A histidine on a helix of the target was the most distinctive residue of this site, offering both a ring to pack against and nitrogens for hydrogen bonds. The target was the protein-export protein SecB from Alphaproteobacteria, and the binder was a helical miniprotein of 71 residues. All structures and effects described here came from comparing computed models, and none was measured.

Target sequence: MDEQDNLSITGNAPLENGEDTMPAAGLISQYIKDLSFENPNAPAIFQNPAAPAIDVQFNIGAAQVGEEVHEVTLKIEVRADAEGQTAFIVDLAYAGLFGLRNIPGEHVQPFLLGEAPRLLFPFARRVLADAVRDGGFPPLMLEPIDFAALYLQQSENQPQPTVSGFGQA

Starting binder sequence: SARAVALRRMDELRREGASPEIVRKLREKYESLRRKAEEMGDSLSEAFIIMMVNFYYRMYLHKVREARRRQ

A model of the two together, with the target as the first chain:
Amino acid sequence: MDEQDNLSITGNAPLENGEDTMPAAGLISQYIKDLSFENPNAPAIFQNPAAPAIDVQFNIGAAQVGEEVHEVTLKIEVRADAEGQTAFIVDLAYAGLFGLRNIPGEHVQPFLLGEAPRLLFPFARRVLADAVRDGGFPPLMLEPIDFAALYLQQSENQPQPTVSGFGQA
Amino acid sequence: SARAVALRRMDELRREGASPEIVRKLREKYESLRRKAEEMGDSLSEAFIIMMVNFYYRMYLHKVREARRRQ
């Protein structure tokens, strides 16, 4: 029976599906916590034919906001530069509330900082792409991110790894 | 089942060149999840165990591939 990759996407089934015997983790709600977009050299930058160089940085945090409820925040910072001139800057803080019940303590941090951001990423990616498109640039669709690698870098106390938000350099 | 997923991921790590120590670490993560489920009267869902096993597999796979890239 193959319950592999689909479960990693849907493995955060709502807590109520397990009745009261088992839930593990569930996404309660998600929201934009902060979004800023800067287009400092418009309109002149639109005449620059050079493809911008994109730099993306991720930061993931979690805070307990209730006895069984945690807020996970996926921060995405994007800077696009064309030939030394800023094309745009985007800062997004995208968050989700996760209910955790009956989760063994040693697995709580890996879930909140590794797996939960992976669940939020598709939605954050869409918000980011829409902001860039509305700024007059082609939509920026971030490639899939290795959130397990990001978790390792964070848990090993490397505040800025050489990976600039692409998961692998 | 979570056991079947864990066994398959351990085999995949071996095929990627993981040391026996790395494979054992993944097994230990699975056993930790399973033991806690038993202590709590099977309160951890099978789906959660599978999800976390897959997460730990990706974590250890990254370590294996990073070590190869350094060579």

That histidine, the target's His107, met the binder's Ser32, Leu33 and Tyr56. The binder's third helix ran across the target's Phe111 and Pro110 toward Leu152, while the loop before it lay beside the target's Met22 and Pro104. Each variant was compared with the parent sequence, meaning the best design up to that point.

The first variant changed tyrosine 56 to phenylalanine and histidine 62 to phenylalanine. Tyr56 had hydrogen-bonded to the target's His107 and touched Pro110, and His62 had rested on the target's Ala149 and Leu152. The predicted grip loosened greatly, and no reliable bound structure emerged. Losing the tyrosine hydroxyl was a plausible cause, though the effects of the replacements could not be separated.

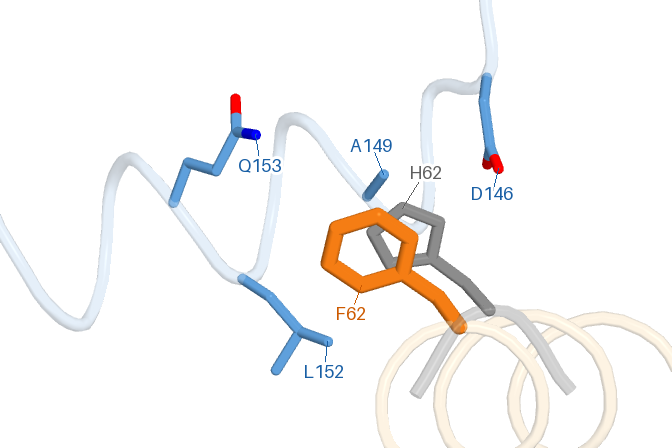
Histidine 62 to phenylalanine near the target's Ala149 and Leu152, with the old side chain gray, the new one orange and target residues blue. These views use one predicted model apiece and draw its polar contacts as dashes; the text follows the consensus of the predictions, so the two can differ.

Another variant combined arginine 9 to serine, isoleucine 50 to threonine and tyrosine 56 to phenylalanine. Of these, only Tyr56 had steady target contacts, with His107 and Pro110. Predicted binding trailed the parent's by far, again without a dependable placement. The shared replacement strengthened the suspicion that the hydroxyl mattered, although it was never removed alone.

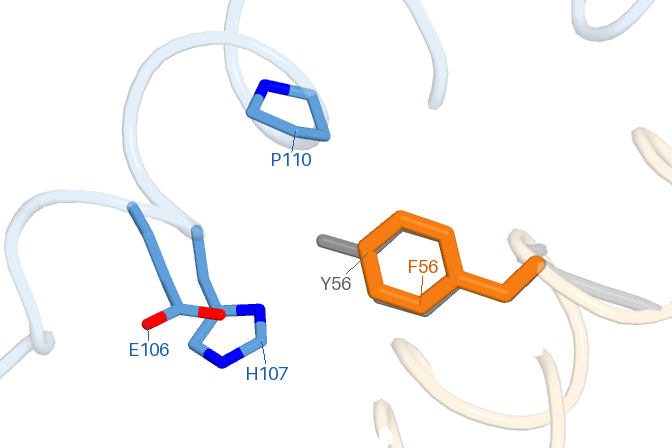
Tyrosine 56 to phenylalanine beside the target's Glu106, His107 and Pro110.

Serine 45 to proline altered a loop residue that had only grazed the target's Met22. After this replacement, the binder was expected to bind more tightly. Pro45 settled against the target's Ala24, while the binder's Ser43 left Met22. The ring probably added nonpolar contact and steadied the approach to the third helix. This variant became the parent sequence.

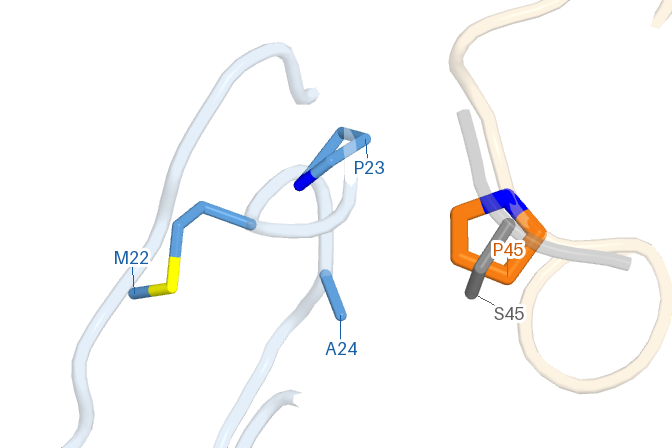
Serine 45 to proline beside the target's Met22, Pro23 and Ala24.

Phenylalanine 55 to leucine, tyrosine 56 to histidine and methionine 59 to glutamine came together. On the target, Phe55 had covered Pro110, Gly114, Ala148 and Tyr151, Tyr56 had held His107 and Pro110, and Met59 had touched Tyr151 and Leu152. The computed verdict was a badly impaired binder, with no trustworthy complex. Smaller or more polar side chains presumably covered this largely nonpolar surface poorly.

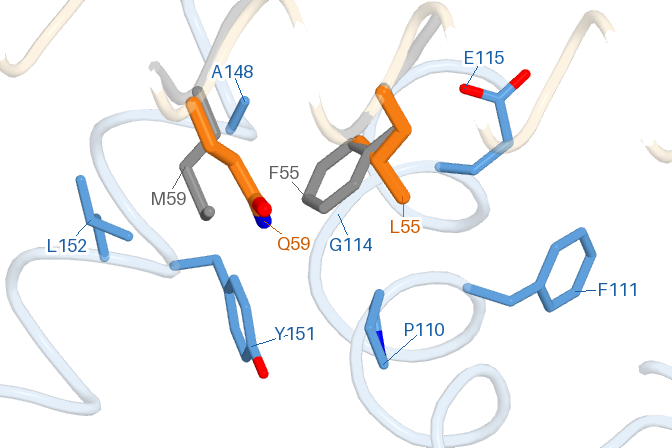
Phenylalanine 55 to leucine and methionine 59 to glutamine near the target's Pro110, Tyr151 and Leu152.

Aspartate 42 to glycine changed a loop position with no steady hold on the target. In a word, the prediction was worse. Glycine made no lasting contact either, so the contacts did not explain the loss, and the parent stayed.

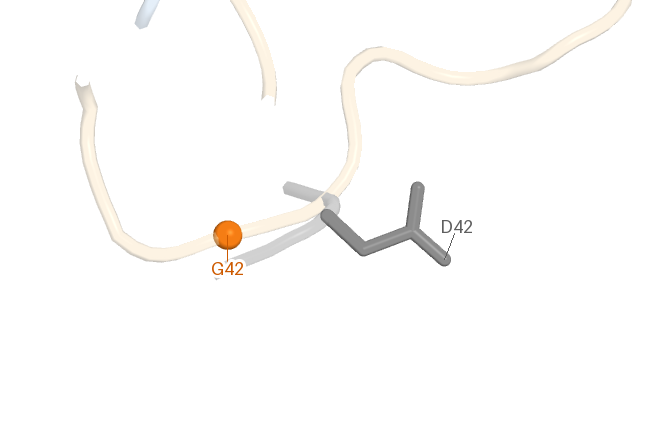
Aspartate 42 to glycine, with no target residue close enough to draw.

The next variant carried phenylalanine 48 to glutamate, histidine 62 to alanine and arginine 65 to lysine. Phe48 had nestled among the target's Ala25, Ile103 and Phe111, His62 had touched Ala149 and Leu152, and Arg65 had no steady partner. Given these replacements, the binder was predicted to bind far worse. It shifted position, with Glu48 hydrogen-bonding to the backbone of the target's Ala24 and Ala25, and Ala62 reaching only Ala149. The new bonds probably could not repay the lost nonpolar packing.

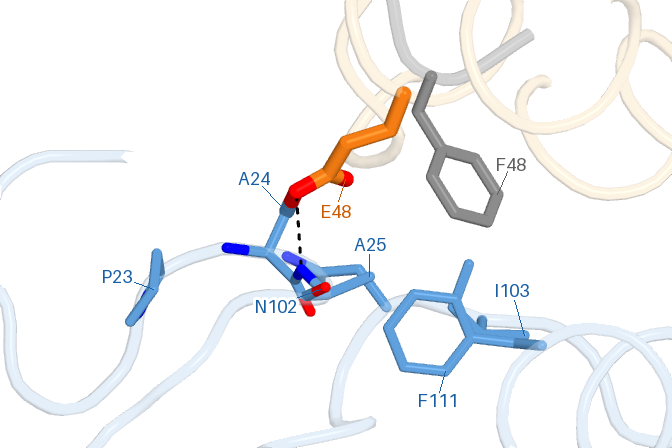
Phenylalanine 48 to glutamate among the target's Ala24, Ala25, Ile103 and Phe111.

Arginine 9 to glutamate reversed a charge on the binder's first helix, at a position without steady target contact. The modelled grip neither tightened nor loosened appreciably. Glu9 found no regular partner either, which likely explained the indifference, and it was not kept.

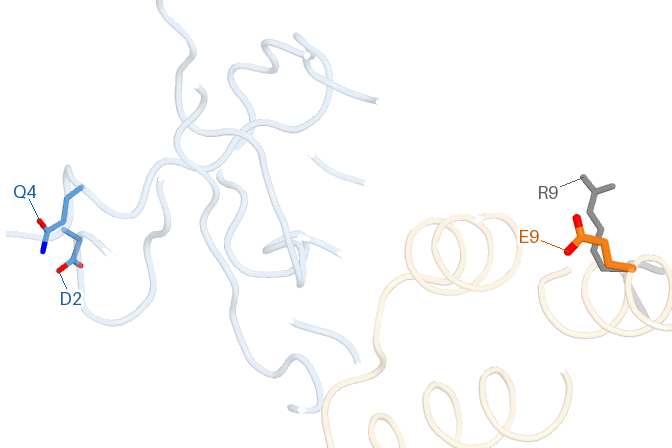
Arginine 9 to glutamate, with the target's Asp2 and Gln4.

Leucine 33 to valine shortened a side chain that had leaned on the target's His107. Predicted binding fell far behind the parent's. Val33 still touched His107, and the binder's Arg58 came against the target's Arg118. No lost contact explained so large a drop, but leucine's particular shape may have seated the histidine or supported the binder's own helix.

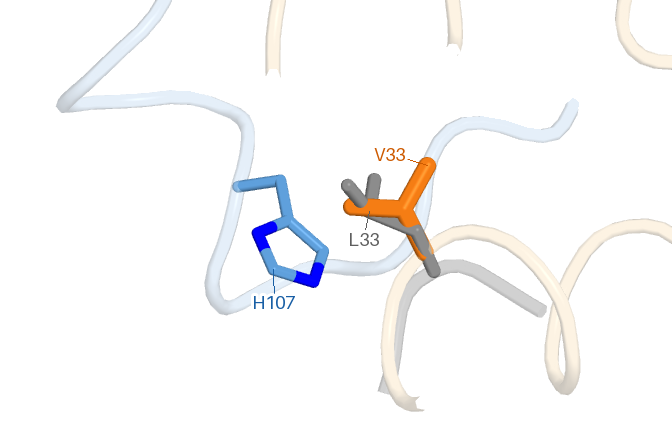
Leucine 33 to valine beside the target's His107.

Serine 43 to glutamate was paired with methionine 51 to histidine. Ser43 had touched the target's Pro23, and Met51 had lain against its Ile9, Phe111 and Glu115. After these replacements, tighter binding was expected. His51 gave up Phe111, stayed on Ile9 and gained a hydrogen bond to Glu115, while Glu43 only brushed Pro23. The binder's Asp42 and Leu44 also picked up the target's Pro23 and Ile103, respectively. Giving the acidic Glu115 a polar partner was a likely benefit, though neither replacement was tested alone. Both entered the parent sequence.

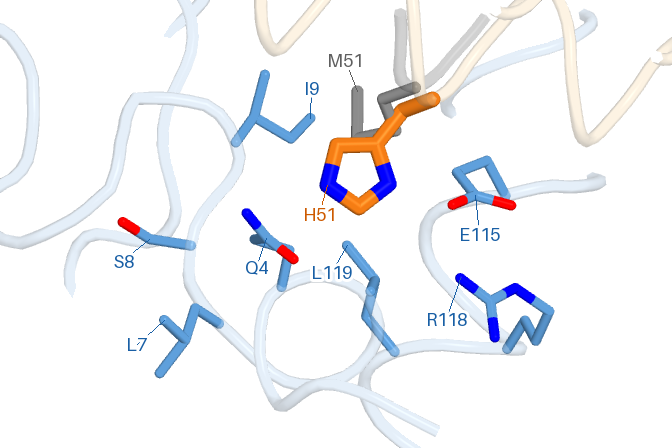
Methionine 51 to histidine near the target's Ile9, Glu115 and Arg118.

Lysine 36 to methionine, leucine 44 to histidine and alanine 47 to glutamate followed. On the target, Lys36 had touched Pro104, Leu44 had bridged Pro23, Ile103 and Pro104, and Ala47 had met Ile9. The modelled verdict was an impaired binder. Met36 added Ile103, but His44 merely skimmed Ala24 and Glu47 had no steady contact. Salt bridges from the binder's Lys29 and Lys63 to the target's Glu106 and Glu156 apparently did not offset the loop's lost packing.

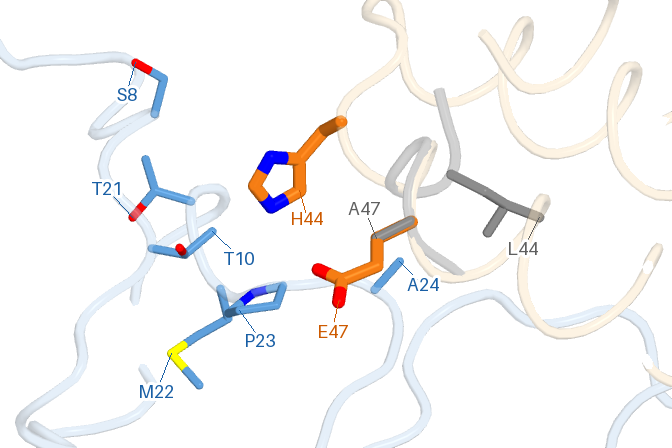
Leucine 44 to histidine and alanine 47 to glutamate near the target's Ser8, Pro23 and Ala24.

Leucine 33 to phenylalanine, lysine 36 to alanine and phenylalanine 55 to arginine were made at once. Leu33 had touched the target's His107, Lys36 its Pro104, and Phe55 the patch around its Gly114. The prediction, in short, was much worse, and the binder could not be placed with confidence. A charge on that mostly nonpolar patch was one suspect, and extra bulk beside His107 another.

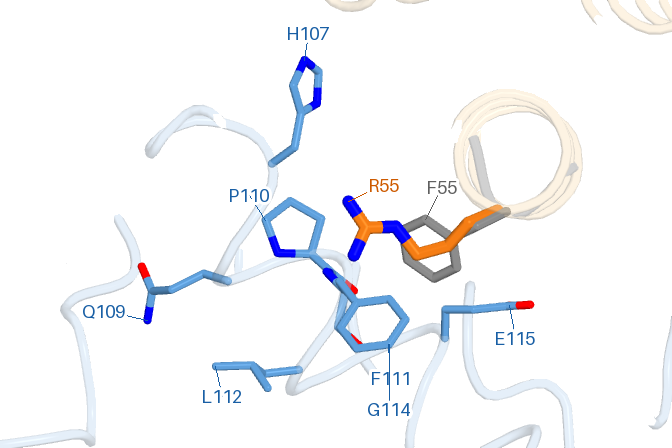
Phenylalanine 55 to arginine near the target's Pro110, Gly114 and Glu115.

Leucine 33 to alanine trimmed the side chain resting on the target's His107 to a methyl group. Given this replacement, the binder was expected to bind much worse. Like valine, alanine still touched His107, suggesting that contact alone was insufficient without leucine's reach and shape.

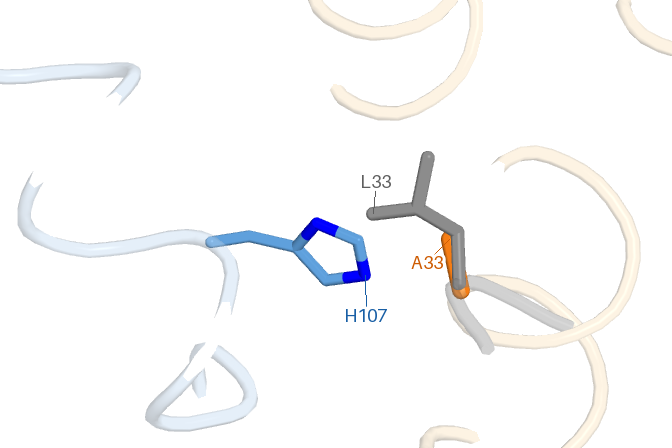
Leucine 33 to alanine beside the target's His107.

Methionine 52 to tryptophan enlarged a residue lying against the target's Pro110 and Phe111. The computed grip loosened sharply, leaving no credible bound arrangement. The rigid indole was probably too large for a space that flexible methionine had fitted.

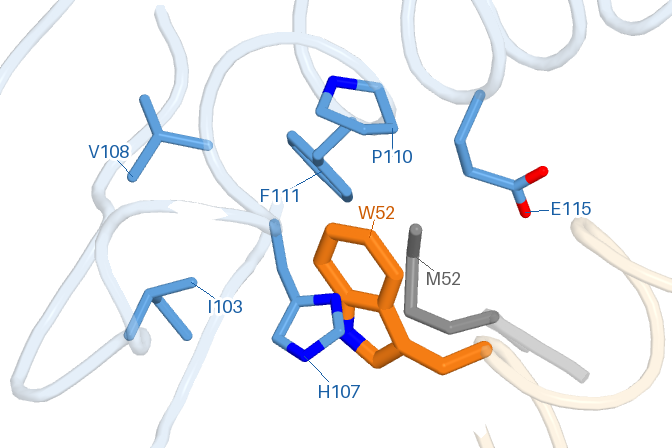
Methionine 52 to tryptophan near the target's His107, Pro110 and Phe111.

Serine 32 to glutamine lengthened a residue that had hydrogen-bonded to the target's Glu106 and His107. Predicted binding trailed that of the parent. Gln32 kept both partners and also pressed against Glu106, while the binder's Asp42 lost the target's Pro23. The longer side chain may have nudged the binder out of its fit.

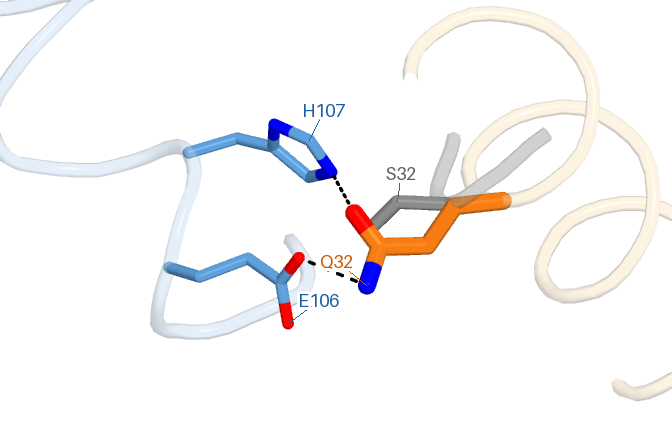
Serine 32 to glutamine beside the target's Glu106 and His107.

Leucine 33 to isoleucine was combined with aspartate 42 to leucine. Leu33 had rested on the target's His107, and Asp42 by then lay against its Met22 and Pro23. Afterward the binder was predicted to bind far more loosely, with no convincing complex. Isoleucine branches near the backbone as valine does and may have fitted similarly badly, but Leu42 could have contributed.

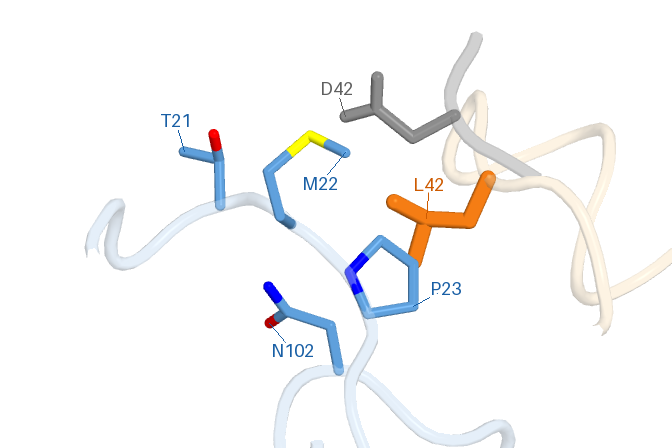
Aspartate 42 to leucine near the target's Met22, Pro23 and Asn102.

Lysine 36 to glutamine, phenylalanine 48 to threonine and methionine 52 to phenylalanine formed the next variant. On the target, Lys36 had touched Pro104, Phe48 had met Ala25, Ile103 and Phe111, and Met52 had covered Pro110 and Phe111. The predicted verdict was a severely impaired binder. Gln36 kept Pro104, Thr48 hydrogen-bonded to the backbone of Ala24, and Phe52 lay against Ile103, His107 and Phe111. The binder shifted, and its Leu44 left Pro23 and Pro104. As with glutamate, a backbone bond from position 48 seemed a poor trade for the ring.

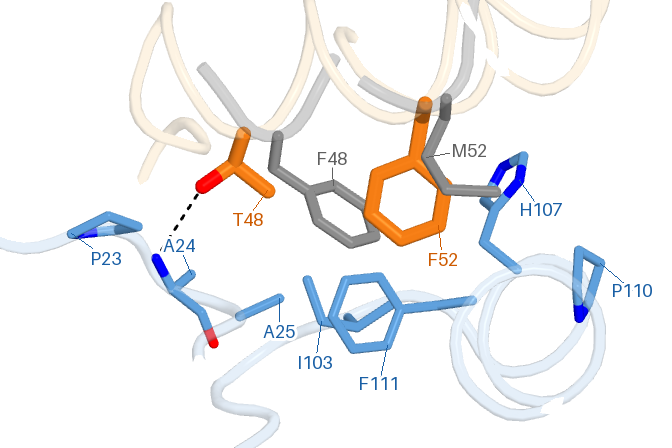
Phenylalanine 48 to threonine and methionine 52 to phenylalanine near the target's Ala24, Ile103 and Phe111.

Lysine 36 to phenylalanine came with phenylalanine 55 to tryptophan. Lys36 had touched the target's Pro104, and Phe55 had spanned its Pro110, Gly114, Glu115, Ala148 and Tyr151. Summed up briefly, the prediction was far worse. Phe36 kept Pro104, while Trp55 traded Pro110 for Phe147, and the binder's Leu44 lost Pro23 and Ile103. The added bulk at either position may have pried the loop away.

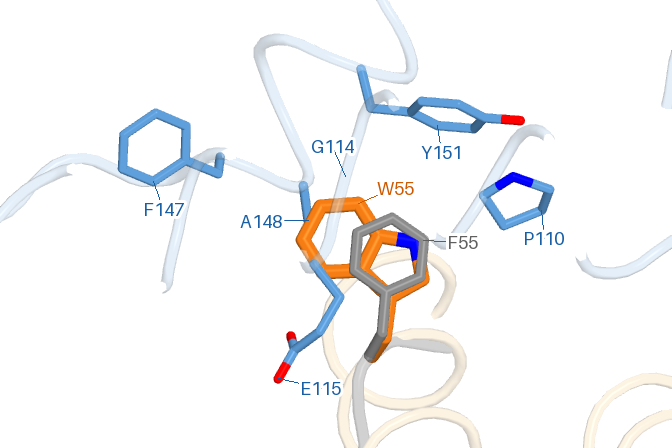
Phenylalanine 55 to tryptophan near the target's Pro110, Gly114, Phe147 and Tyr151.

Glutamate 21 to aspartate, methionine 40 to arginine and aspartate 42 to glycine were introduced together. Glu21 had no steady target partner, Met40 had touched the target's Asn102, and Asp42 its Met22 and Pro23. Given these replacements, the binder was predicted to bind better. Asp21 remained without a partner, Arg40 kept Asn102, Gly42 only grazed Pro23, and the binder's Lys36 left Pro104. These contacts did not explain the gain. Glycine 42 alone had been unfavorable in an earlier parent, so either its companions outweighed it or its effect depended on the surrounding loop. The whole set was kept.

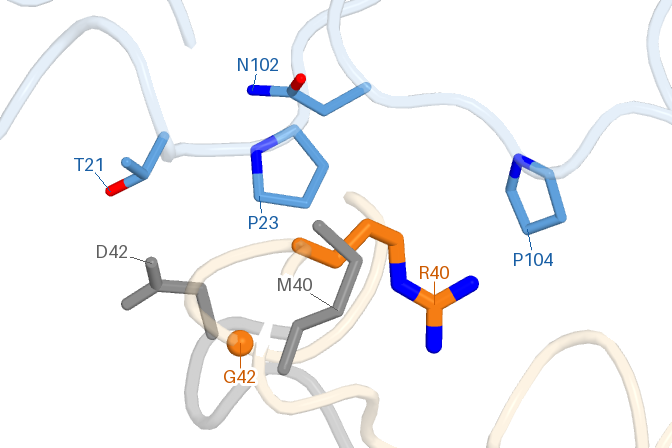
Methionine 40 to arginine and aspartate 42 to glycine near the target's Pro23, Asn102 and Pro104.

That variant was the best overall, with a confidently modelled interface and predicted binding far better than the start's. It had accumulated Asp21, Arg40, Gly42, Glu43, Pro45 and His51.

Final binder sequence: SARAVALRRMDELRREGASPDIVRKLREKYESLRRKAEERGGELPEAFIIHMVNFYYRMYLHKVREARRRQ

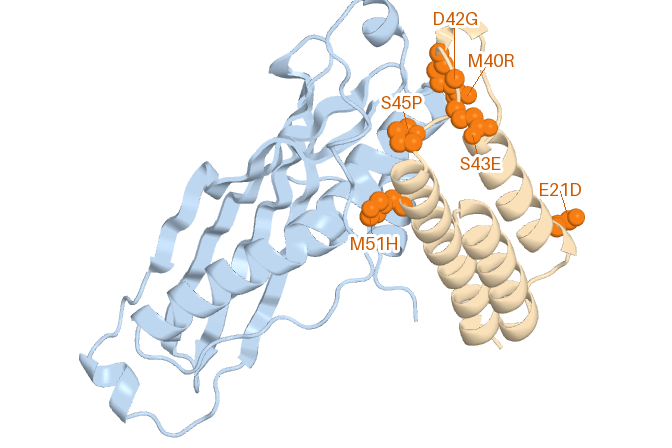
The final complex, with the target pale blue, the binder pale orange and side chains that differ from the start as orange spheres.

For the target's His107, the predictions favored a small hydrogen-bonding serine at binder position 32, leucine at 33 and, less directly shown, tyrosine with its hydroxyl at 56. They favored a slim, flexible methionine at 52 against the target's Pro110 and Phe111. Combined replacements also pointed to phenylalanine at 48 against Ala25, Ile103 and Phe111, and at 55 over Gly114 and Tyr151, with Met59 and His62 covering the target's Leu152.

The gains came around that core, with proline at 45, a histidine at 51 able to bond with the target's Glu115, and a loop that kept Leu44 on the target's Pro23, Ile103 and Pro104. The predictions argued against shortening Leu33, enlarging positions 32, 52 or 55, and exchanging nonpolar packing for polar or charged groups, even when those brought new hydrogen bonds.